# Reshaping a minibinder against Dickeya FlgN

Target, the flagellar biosynthesis protein FlgN from Dickeya: MEKLVKLLTQLLITLRDLEAILADEQLLLCAGQIDGVALQVVTDKKNTLLSSLQHLDKIRMQGEKVLRLQAPYQDKPALAELWQQITELGEALRNQNRHNGMLLSYHLDHNEKALAVLKSRHAQTVYGSDGQPRTSSISGRRVSI

Starting binder, 63 residues: MSFLDLFLYLKYKKKKFLIAKRIIANLLLDAILIGLFGGGNDDFSEYFFDQFMRRFRRFRRRR

Backbone model:
């Protein structure tokens, strides 16, 4: 009982740490200029916290089997209160993380557009140096401009 | 390609790689949170992952 209470408390602390990291990530992703170094620090911290979460949950499930308890621990008020806080924070973290994921997708789309423009300039240079006159008939451009 | 164009190309290639790493971490976190709470399998994370993998595969092919 006491060991499981300490474990759930550590799990909640780890989730609160993750909440702070996700908030930092959002601020960095919404800034006018992306700080790649700061984002890498956030990504590294997220990975460490993810490993901790998986480890703590594995130990929690082992403790459930030993003590013959099951989440949401309805008959154990101390465990039930901690578990409620954990699930509420977990839902908030999922929502925040999905929002950050949309911001990342937005940045990826813009980066891909820039790459596409630069790749187009490279293709034009290669064909122009070869001197093959293909642009007037195939490009669909009326070659006006 | 001009020197500026090459510099920008390499810059955006590096940024793409870094963004991809962050998206992978984002998807891993979503999967872990779903697994921890055993609940709410939500189509949003699957949709986002699929869209990312389509763009990532196109990037790899163009290499």
């Amino acid at each position: 009982m006491e060991k499981l209470v300490k474990l759930l408390t550590q799990l909640l602390i780890t989730l609160r740490d993750l909440e702070a990291i996700l908030a930092d990530e959002q601020l960095l992703l919404c800034a006018g200029q992306i700080d790649g170094v700061a984002l890498q620090v956030v990504t590294d911290k997220k990975n460490t916290l993810l490993s901790s979460l998986q480890h703590l949950d594995k130990i929690r499930m082992q403790g459930e089997k030993v003590l013959r308890l099951q989440a949401p621990y309805q008959d154990k008020p101390a465990l039930a209160e901690l578990w409620q806080q954990i699930t509420e924070l977990g839902e908030a973290l999922r929502n925040q993380n999905r929002h950050n994921g949309m911001l990342l997708s937005y940045h990826l789309d813009h980066n891909e557009k820039a790459l596409a423009v630069l790749k187009s300039r490279h293709a034009q240079t290669v064909y122009g140096s070869d001197g093959q006159p293909r642009t007037s008939s195939i490009s669909g451009r009326r070659v006006s401009i | 390609m001009s020197f500026l164009d090459l510099f920008l190309y390499l810059k955006y290639k590096k940024k793409k790689f870094l963004i991809a790493k962050r998206i992978i971490a984002n998807l891993l976190l979503d999967a872990i949170l779903i697994g921890l709470f055993g609940g709410g399998n939500d189509d949003f994370s699957e949709y986002f992952f699929d869209q990312f993998m389509r763009r990532f595969r196109r990037f790899r092919r163009r290499r």

The binder's first helix lay along a helical site on FlgN. Its early turns covered target Leu115 and Leu118, flanked by salt bridges to Glu112 and Arg121. Its middle met target Leu104, Leu108 and Asn97, and its far end reached Leu18, Leu50 and the surface around Gly90. All structures and outcomes here were computed, not measured in the lab.

Each variant was made from the best design so far, called the template.

## 1. K15G, K21R, D42Y

With K15G, K21R and D42Y, predicted affinity fell. Binder positions 15 and 21 only grazed the target before and after, and 42 had no lasting contact, so the interface explained little. Glycine may have destabilized the binding helix, but it was not tested alone.

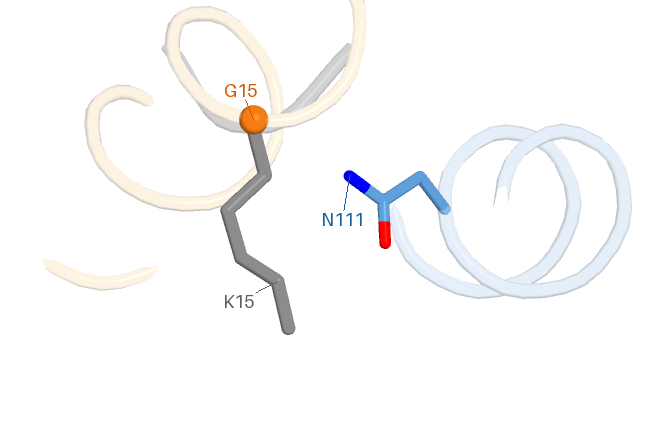
K15G beside target Asn111, with the old side chain gray, the new residue orange and the target blue. In every panel, a dashed line is a polar contact in that particular model; the description keeps to bonds found in a majority of the models.

## 2. I23K, A25M, F37L

The sequence containing I23K, A25M and F37L was predicted to bind with about the same tightness. In a shifted pose, binder Lys23 exchanged packing on target Leu104 and Leu108 for hydrogen bonds to Ser105 and the Gly101 backbone. Binder Met25 reached target Asn47, while binder Leu37 traded target Ile86 for Glu91 and Arg94. Gains and losses may have cancelled, and the template stayed.

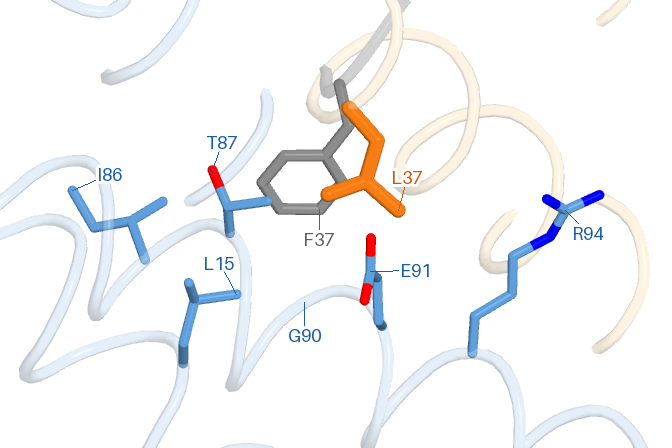
F37L near target Ile86, Thr87, Gly90, Glu91 and Arg94.

## 3. Y12L

Carrying Y12L, the binder was modelled as no different from the template. Leucine kept the backbone hydrogen bond to target Asn111 and the packing against Ala114 and Leu115, but stopped packing against Asn111 and Leu118. The aromatic ring seemed dispensable.

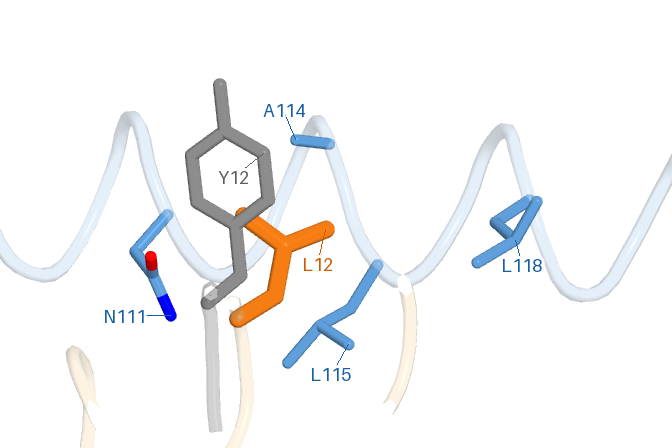
Y12L among target Asn111, Ala114, Leu115 and Leu118.

## 4. F37I

With F37I on the binder, computed affinity increased. Phenylalanine had covered target Ile86, Thr87 and Gly90. Isoleucine sat against Gly90 and Glu91, and neighbouring binder Leu36 picked up target Leu15 and Ile86.

A compact side chain probably suited the shallow surface at glycine and let its neighbour settle. Leucine had brought no net gain here, though it came with other edits. F37I was carried forward.

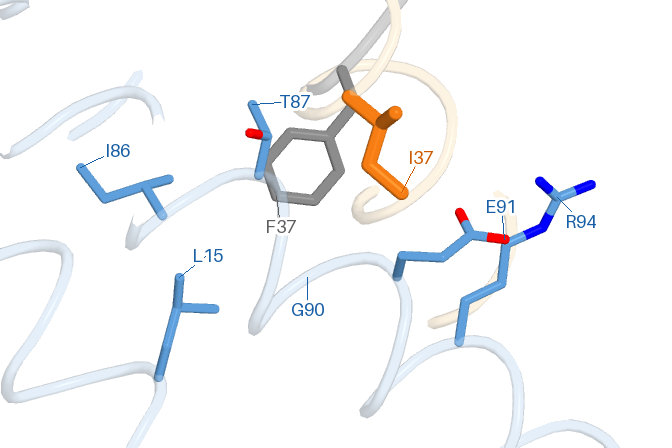
F37I near target Leu15, Ile86, Gly90 and Glu91.

## 5. A20K, L29I, I32M

As for A20K, L29I and I32M, the binder ended up with better predicted binding. Binder Ile29 kept target Leu18, Leu50 and Asn97 but let go of Leu22. Binder Met32 met the same target Leu50, Leu53 and Gln54 as its predecessor, and position 20 still had no lasting contact.

Flexible methionine and branched isoleucine may have fitted this leucine-rich patch more comfortably, but the contacts singled out no edit. All three joined the template.

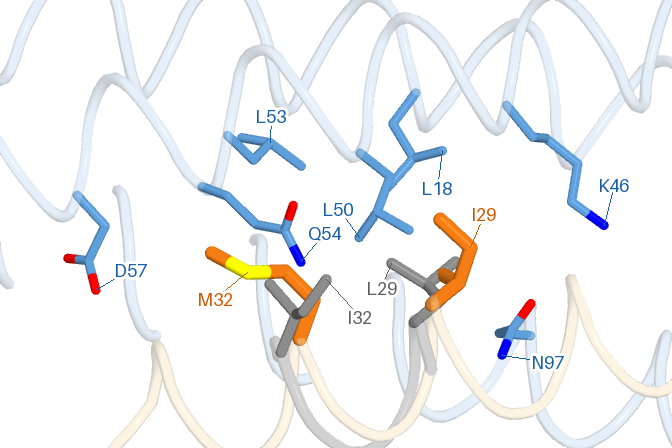
L29I and I32M beside target Leu18, Leu50, Leu53, Gln54 and Asn97.

## 6. K16R, R22A, N26A

With K16R, R22A and N26A, predicted affinity stayed about where it was. Binder Arg16 preserved the salt bridge to target Glu112. Binder Ala22 lost the hydrogen bond to target Gly36 but still met Leu39 and Leu104. At position 26, only the binder's backbone hydrogen bond to target Asn97 survived. The lost side-chain bonds were apparently expendable, or offset by new packing from binder Leu18 and Ile19.

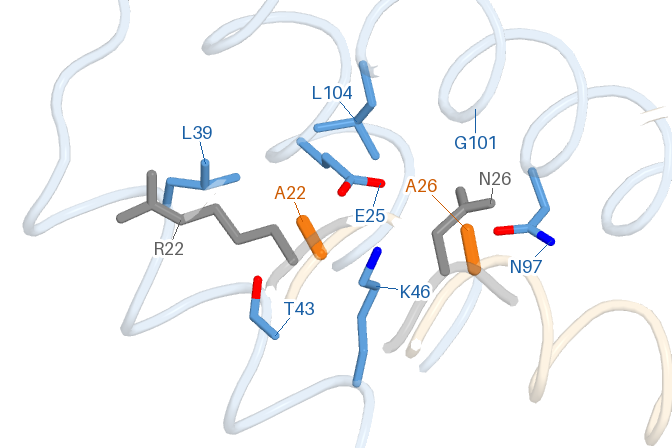
R22A and N26A near target Leu39, Asn97 and Leu104.

## 7. Y9E, Y12L, K15M

The sequence containing Y9E, Y12L and K15M was predicted to bind far more loosely. Binder Tyr9 had rested on target Leu115, Lys119 and Ser139, whereas glutamate merely brushed Leu115 and Leu118. Binder Met15 gained target Ile34. Since Y12L had been tolerated earlier, replacing the ring at 9 with a charge beside leucines was the leading suspect.

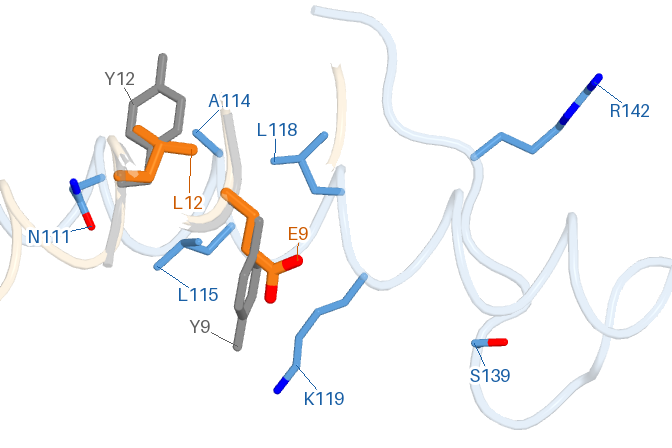
Y12L and Y9E near target Asn111, Leu115, Leu118, Lys119 and Ser139.

## 8. K11G

Carrying K11G, the binder was expected to be as strong as the template. Neither residue engaged the target consistently, and the binding helix appeared to tolerate glycine at this spot.

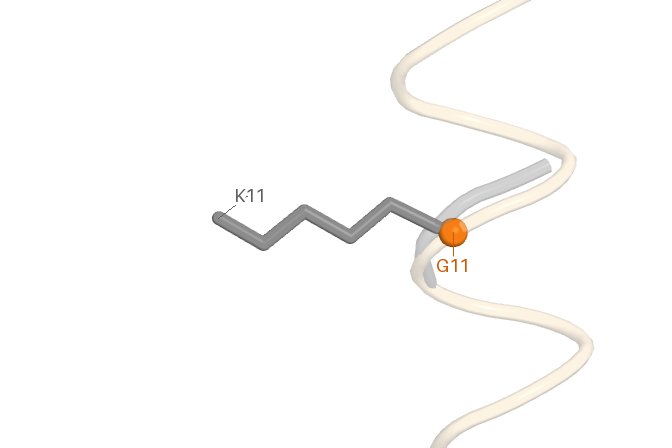
K11G, with no target residue close enough to draw.

## 9. F49L

With F49L on the binder, computed affinity matched the template's. This position sat on the second helix, and neither side chain held a contact with FlgN.

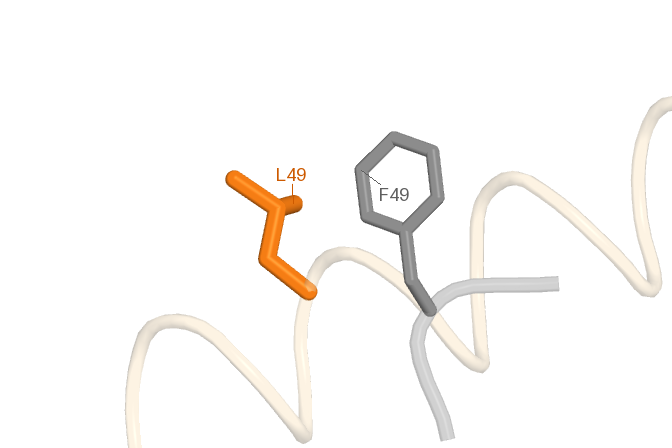
F49L, with the old binder laid onto the new pose and no target residue nearby.

## 10. Y12L

As for Y12L on the updated template, predicted binding ended up about as good as before. Leucine again lost packing against target Asn111 while keeping the backbone hydrogen bond to it and covering Ala114 and Leu115. A medium hydrophobic side chain seemed sufficient.

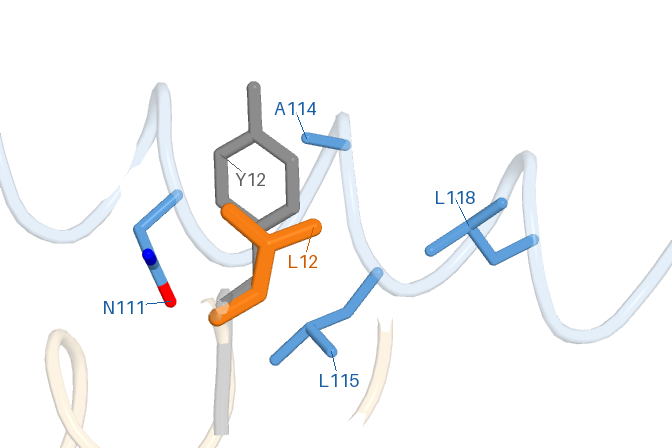
Y12L beside target Asn111, Ala114, Leu115 and Leu118.

## 11. N26E, I29W, F44D

With N26E, I29W and F44D, predicted affinity fell sharply, and the binder could not be placed reliably. In the template, Asn26 had hydrogen-bonded to target Asn97, Ile29 had nestled against target Leu18, Leu50 and Asn97, and Phe44 had only skimmed target Arg94. A buried charge at 26 or an oversized ring at 29 could have been responsible.

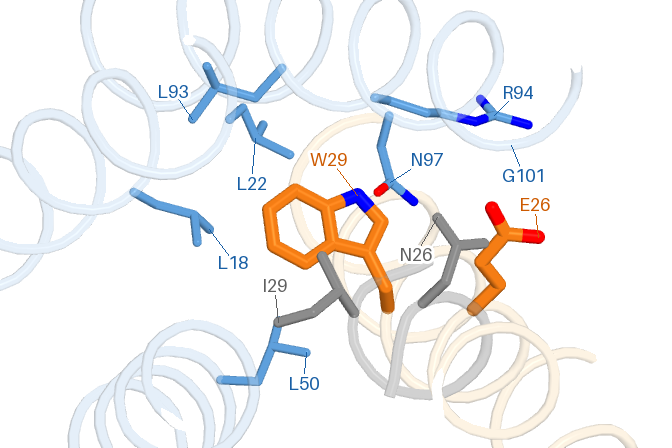
I29W and N26E near target Leu18, Leu50, Asn97 and Gly101.

## 12. I19L

The sequence containing I19L bound with essentially unchanged tightness in the model. Leucine retained target His107 and Leu108 and lost Asn111, suggesting that hydrophobic character mattered more than branching.

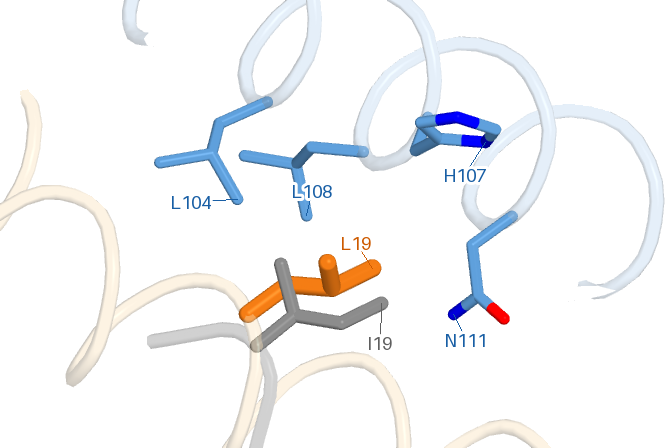
I19L beside target Leu104, His107, Leu108 and Asn111.

## 13. M1E, L6Y, K15Y

Carrying M1E, L6Y and K15Y, the binder was predicted to be much weaker than the template. Binder Met1 had lain against target His122 and Ile138, and glutamate held neither. The new tyrosines made little or no contact. The pose also moved, separating binder Ile23 from target Leu108 and binder Met32 from target Gln54. Losing a hydrophobic anchor at the terminus was one plausible cause, though the tyrosines could not be excluded.

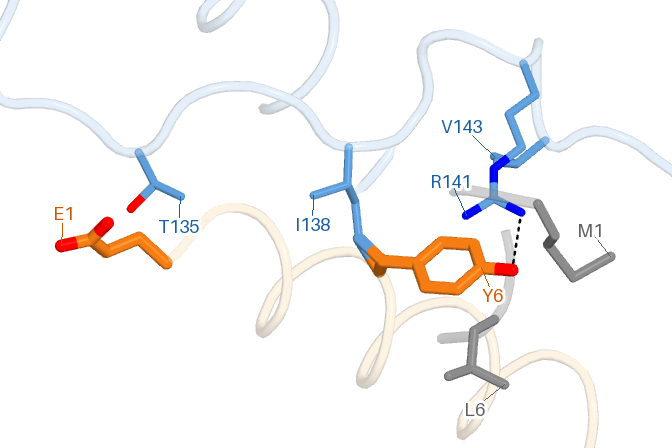
M1E and L6Y near target Thr135, Ile138, Arg141 and Val143, with the old binder laid onto the new pose.

## 14. K15E

With K15E on the binder, computed affinity stayed level with the template's. The pose shifted, but glutamate, like lysine, only grazed target Asn111. Losing this positive charge was therefore unlikely to explain variants 1, 7 and 13.

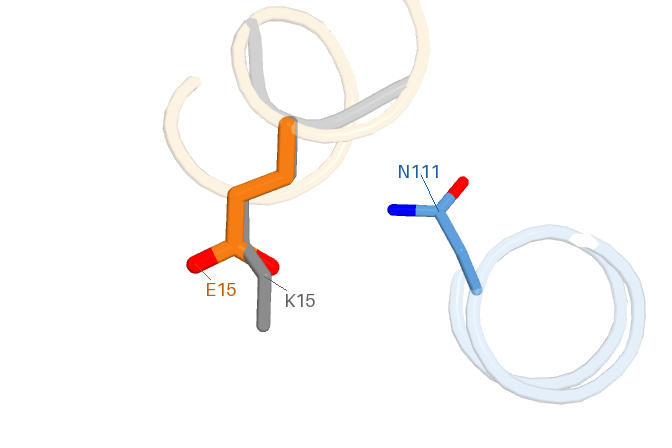
K15E beside target Asn111.

## 15. D5E, I19D, F59Y

As for D5E, I19D and F59Y, predicted binding ended up far worse. Binder Asp19 gained a hydrogen bond to target Asn111 but lost His107 and put a carboxylate against Leu108, where shedding water would be costly. Binder Glu5 lost the salt bridge to target Arg121, and position 59 stayed out of the interface. Either acidic edit could have contributed.

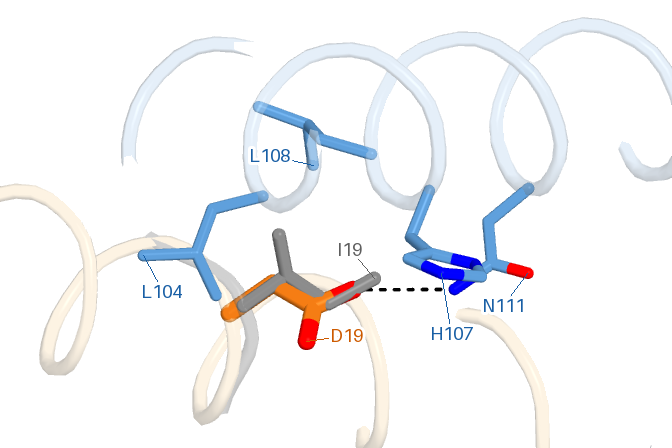
I19D among target Leu104, His107, Leu108 and Asn111.

## 16. Y9D, I23W, R58T

The sequence containing Y9D, I23W and R58T was predicted to bind more loosely. Binder Asp9 gave up tyrosine's packing, as glutamate had. In a shifted pose, binder Trp23 kept target Leu108 but swapped Leu104 for Ser105, while position 58 remained uninvolved. This strengthened the case against acids at 9 without isolating it.

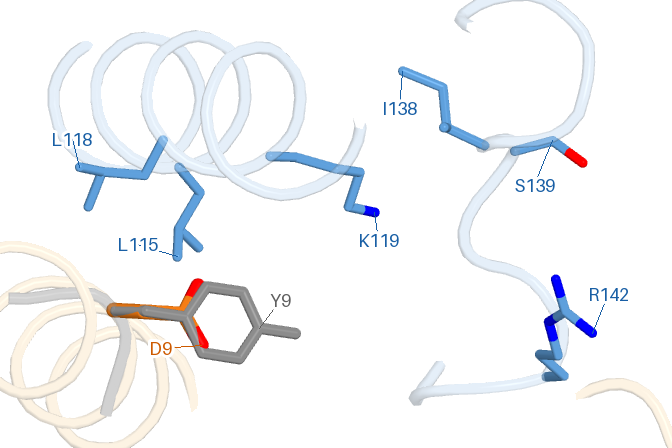
Y9D near target Leu115, Leu118, Lys119 and Ser139.

## 17. L6I, N26D, R63I

Carrying L6I, N26D and R63I, the binder was modelled as far weaker, with no dependable binding pose. Of the replaced residues, only Asn26 had held the target, at Asn97 and Leu104. Aspartate cannot donate the amide's hydrogen bonds, but neither could the tolerated alanine. Together with variant 11, that pointed to negative charge as the likelier problem.

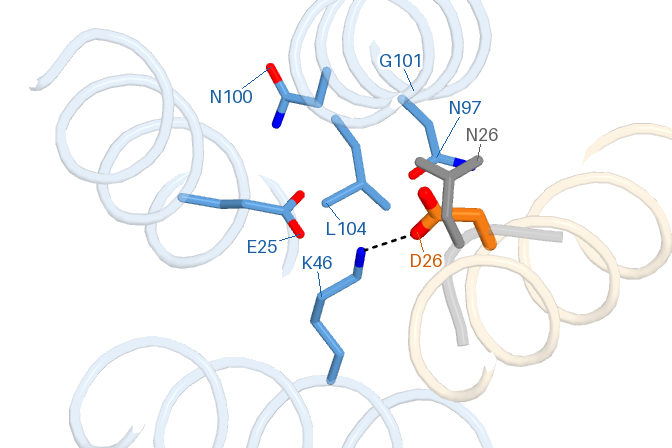
N26D near target Glu25, Lys46, Asn97 and Leu104.

## 18. Y47P

With Y47P on the binder, computed affinity roughly matched the template's. The pose moved, but neither residue kept a target contact. Proline usually disrupts helices, so this was little assurance about the second helix's stability.

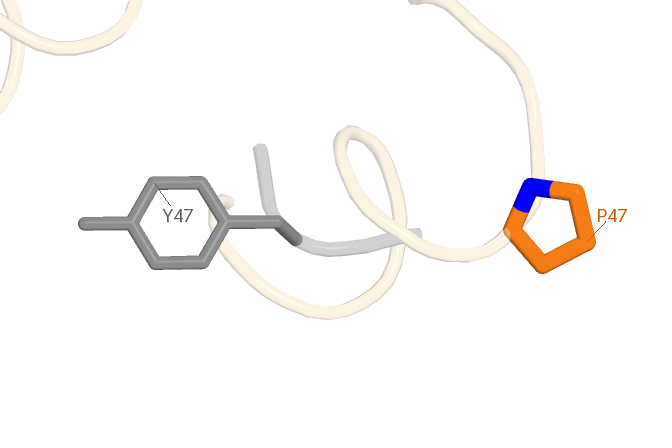
Y47P, with the old binder laid onto the new pose and no target residue in range.

## 19. D5N

As for D5N, the binder was predicted to bind about as well as before. Asparagine lost the salt bridge to target Arg121 and only brushed Leu118. Those contacts thus looked optional, making I19D the likelier cause of the drop in variant 15.

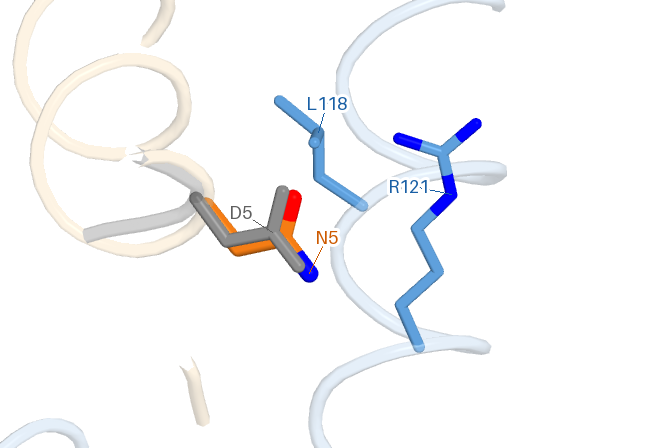
D5N beside target Leu118 and Arg121.

## What FlgN wants from a binder

The best design by prediction was variant 5, carrying A20K, L29I, I32M and F37I: MSFLDLFLYLKYKKKKFLIKKRIIANLLIDAMLIGLIGGGNDDFSEYFFDQFMRRFRRFRRRR

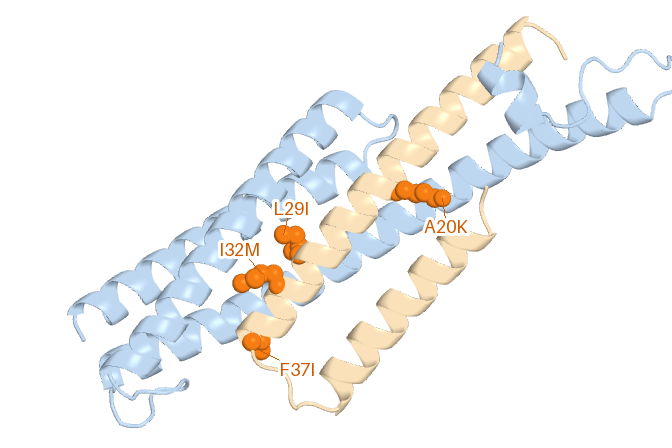
The final complex, with the target pale blue, the binder pale orange and side chains that differ from the start as orange spheres.

The predictions favored a long helix with a hydrophobic face. The clearest gain came from isoleucine at binder position 37, opposite target Gly90. Binder Ile29 and Met32 around target Leu50 were favored as part of a set with Lys20. Elsewhere on the binder, the results supported isoleucine or leucine at 19, tyrosine or leucine at 12, and a small neutral residue at 26, along with keeping Tyr9 and Met1.

The main thing to avoid appeared to be acidic residues at binder positions 1, 9, 19 and 26, and possibly tryptophan at 23 or 29, although each of these warnings came from combined edits. The salt bridge from binder Asp5 seemed dispensable, and single edits outside the interface left predicted binding about the same.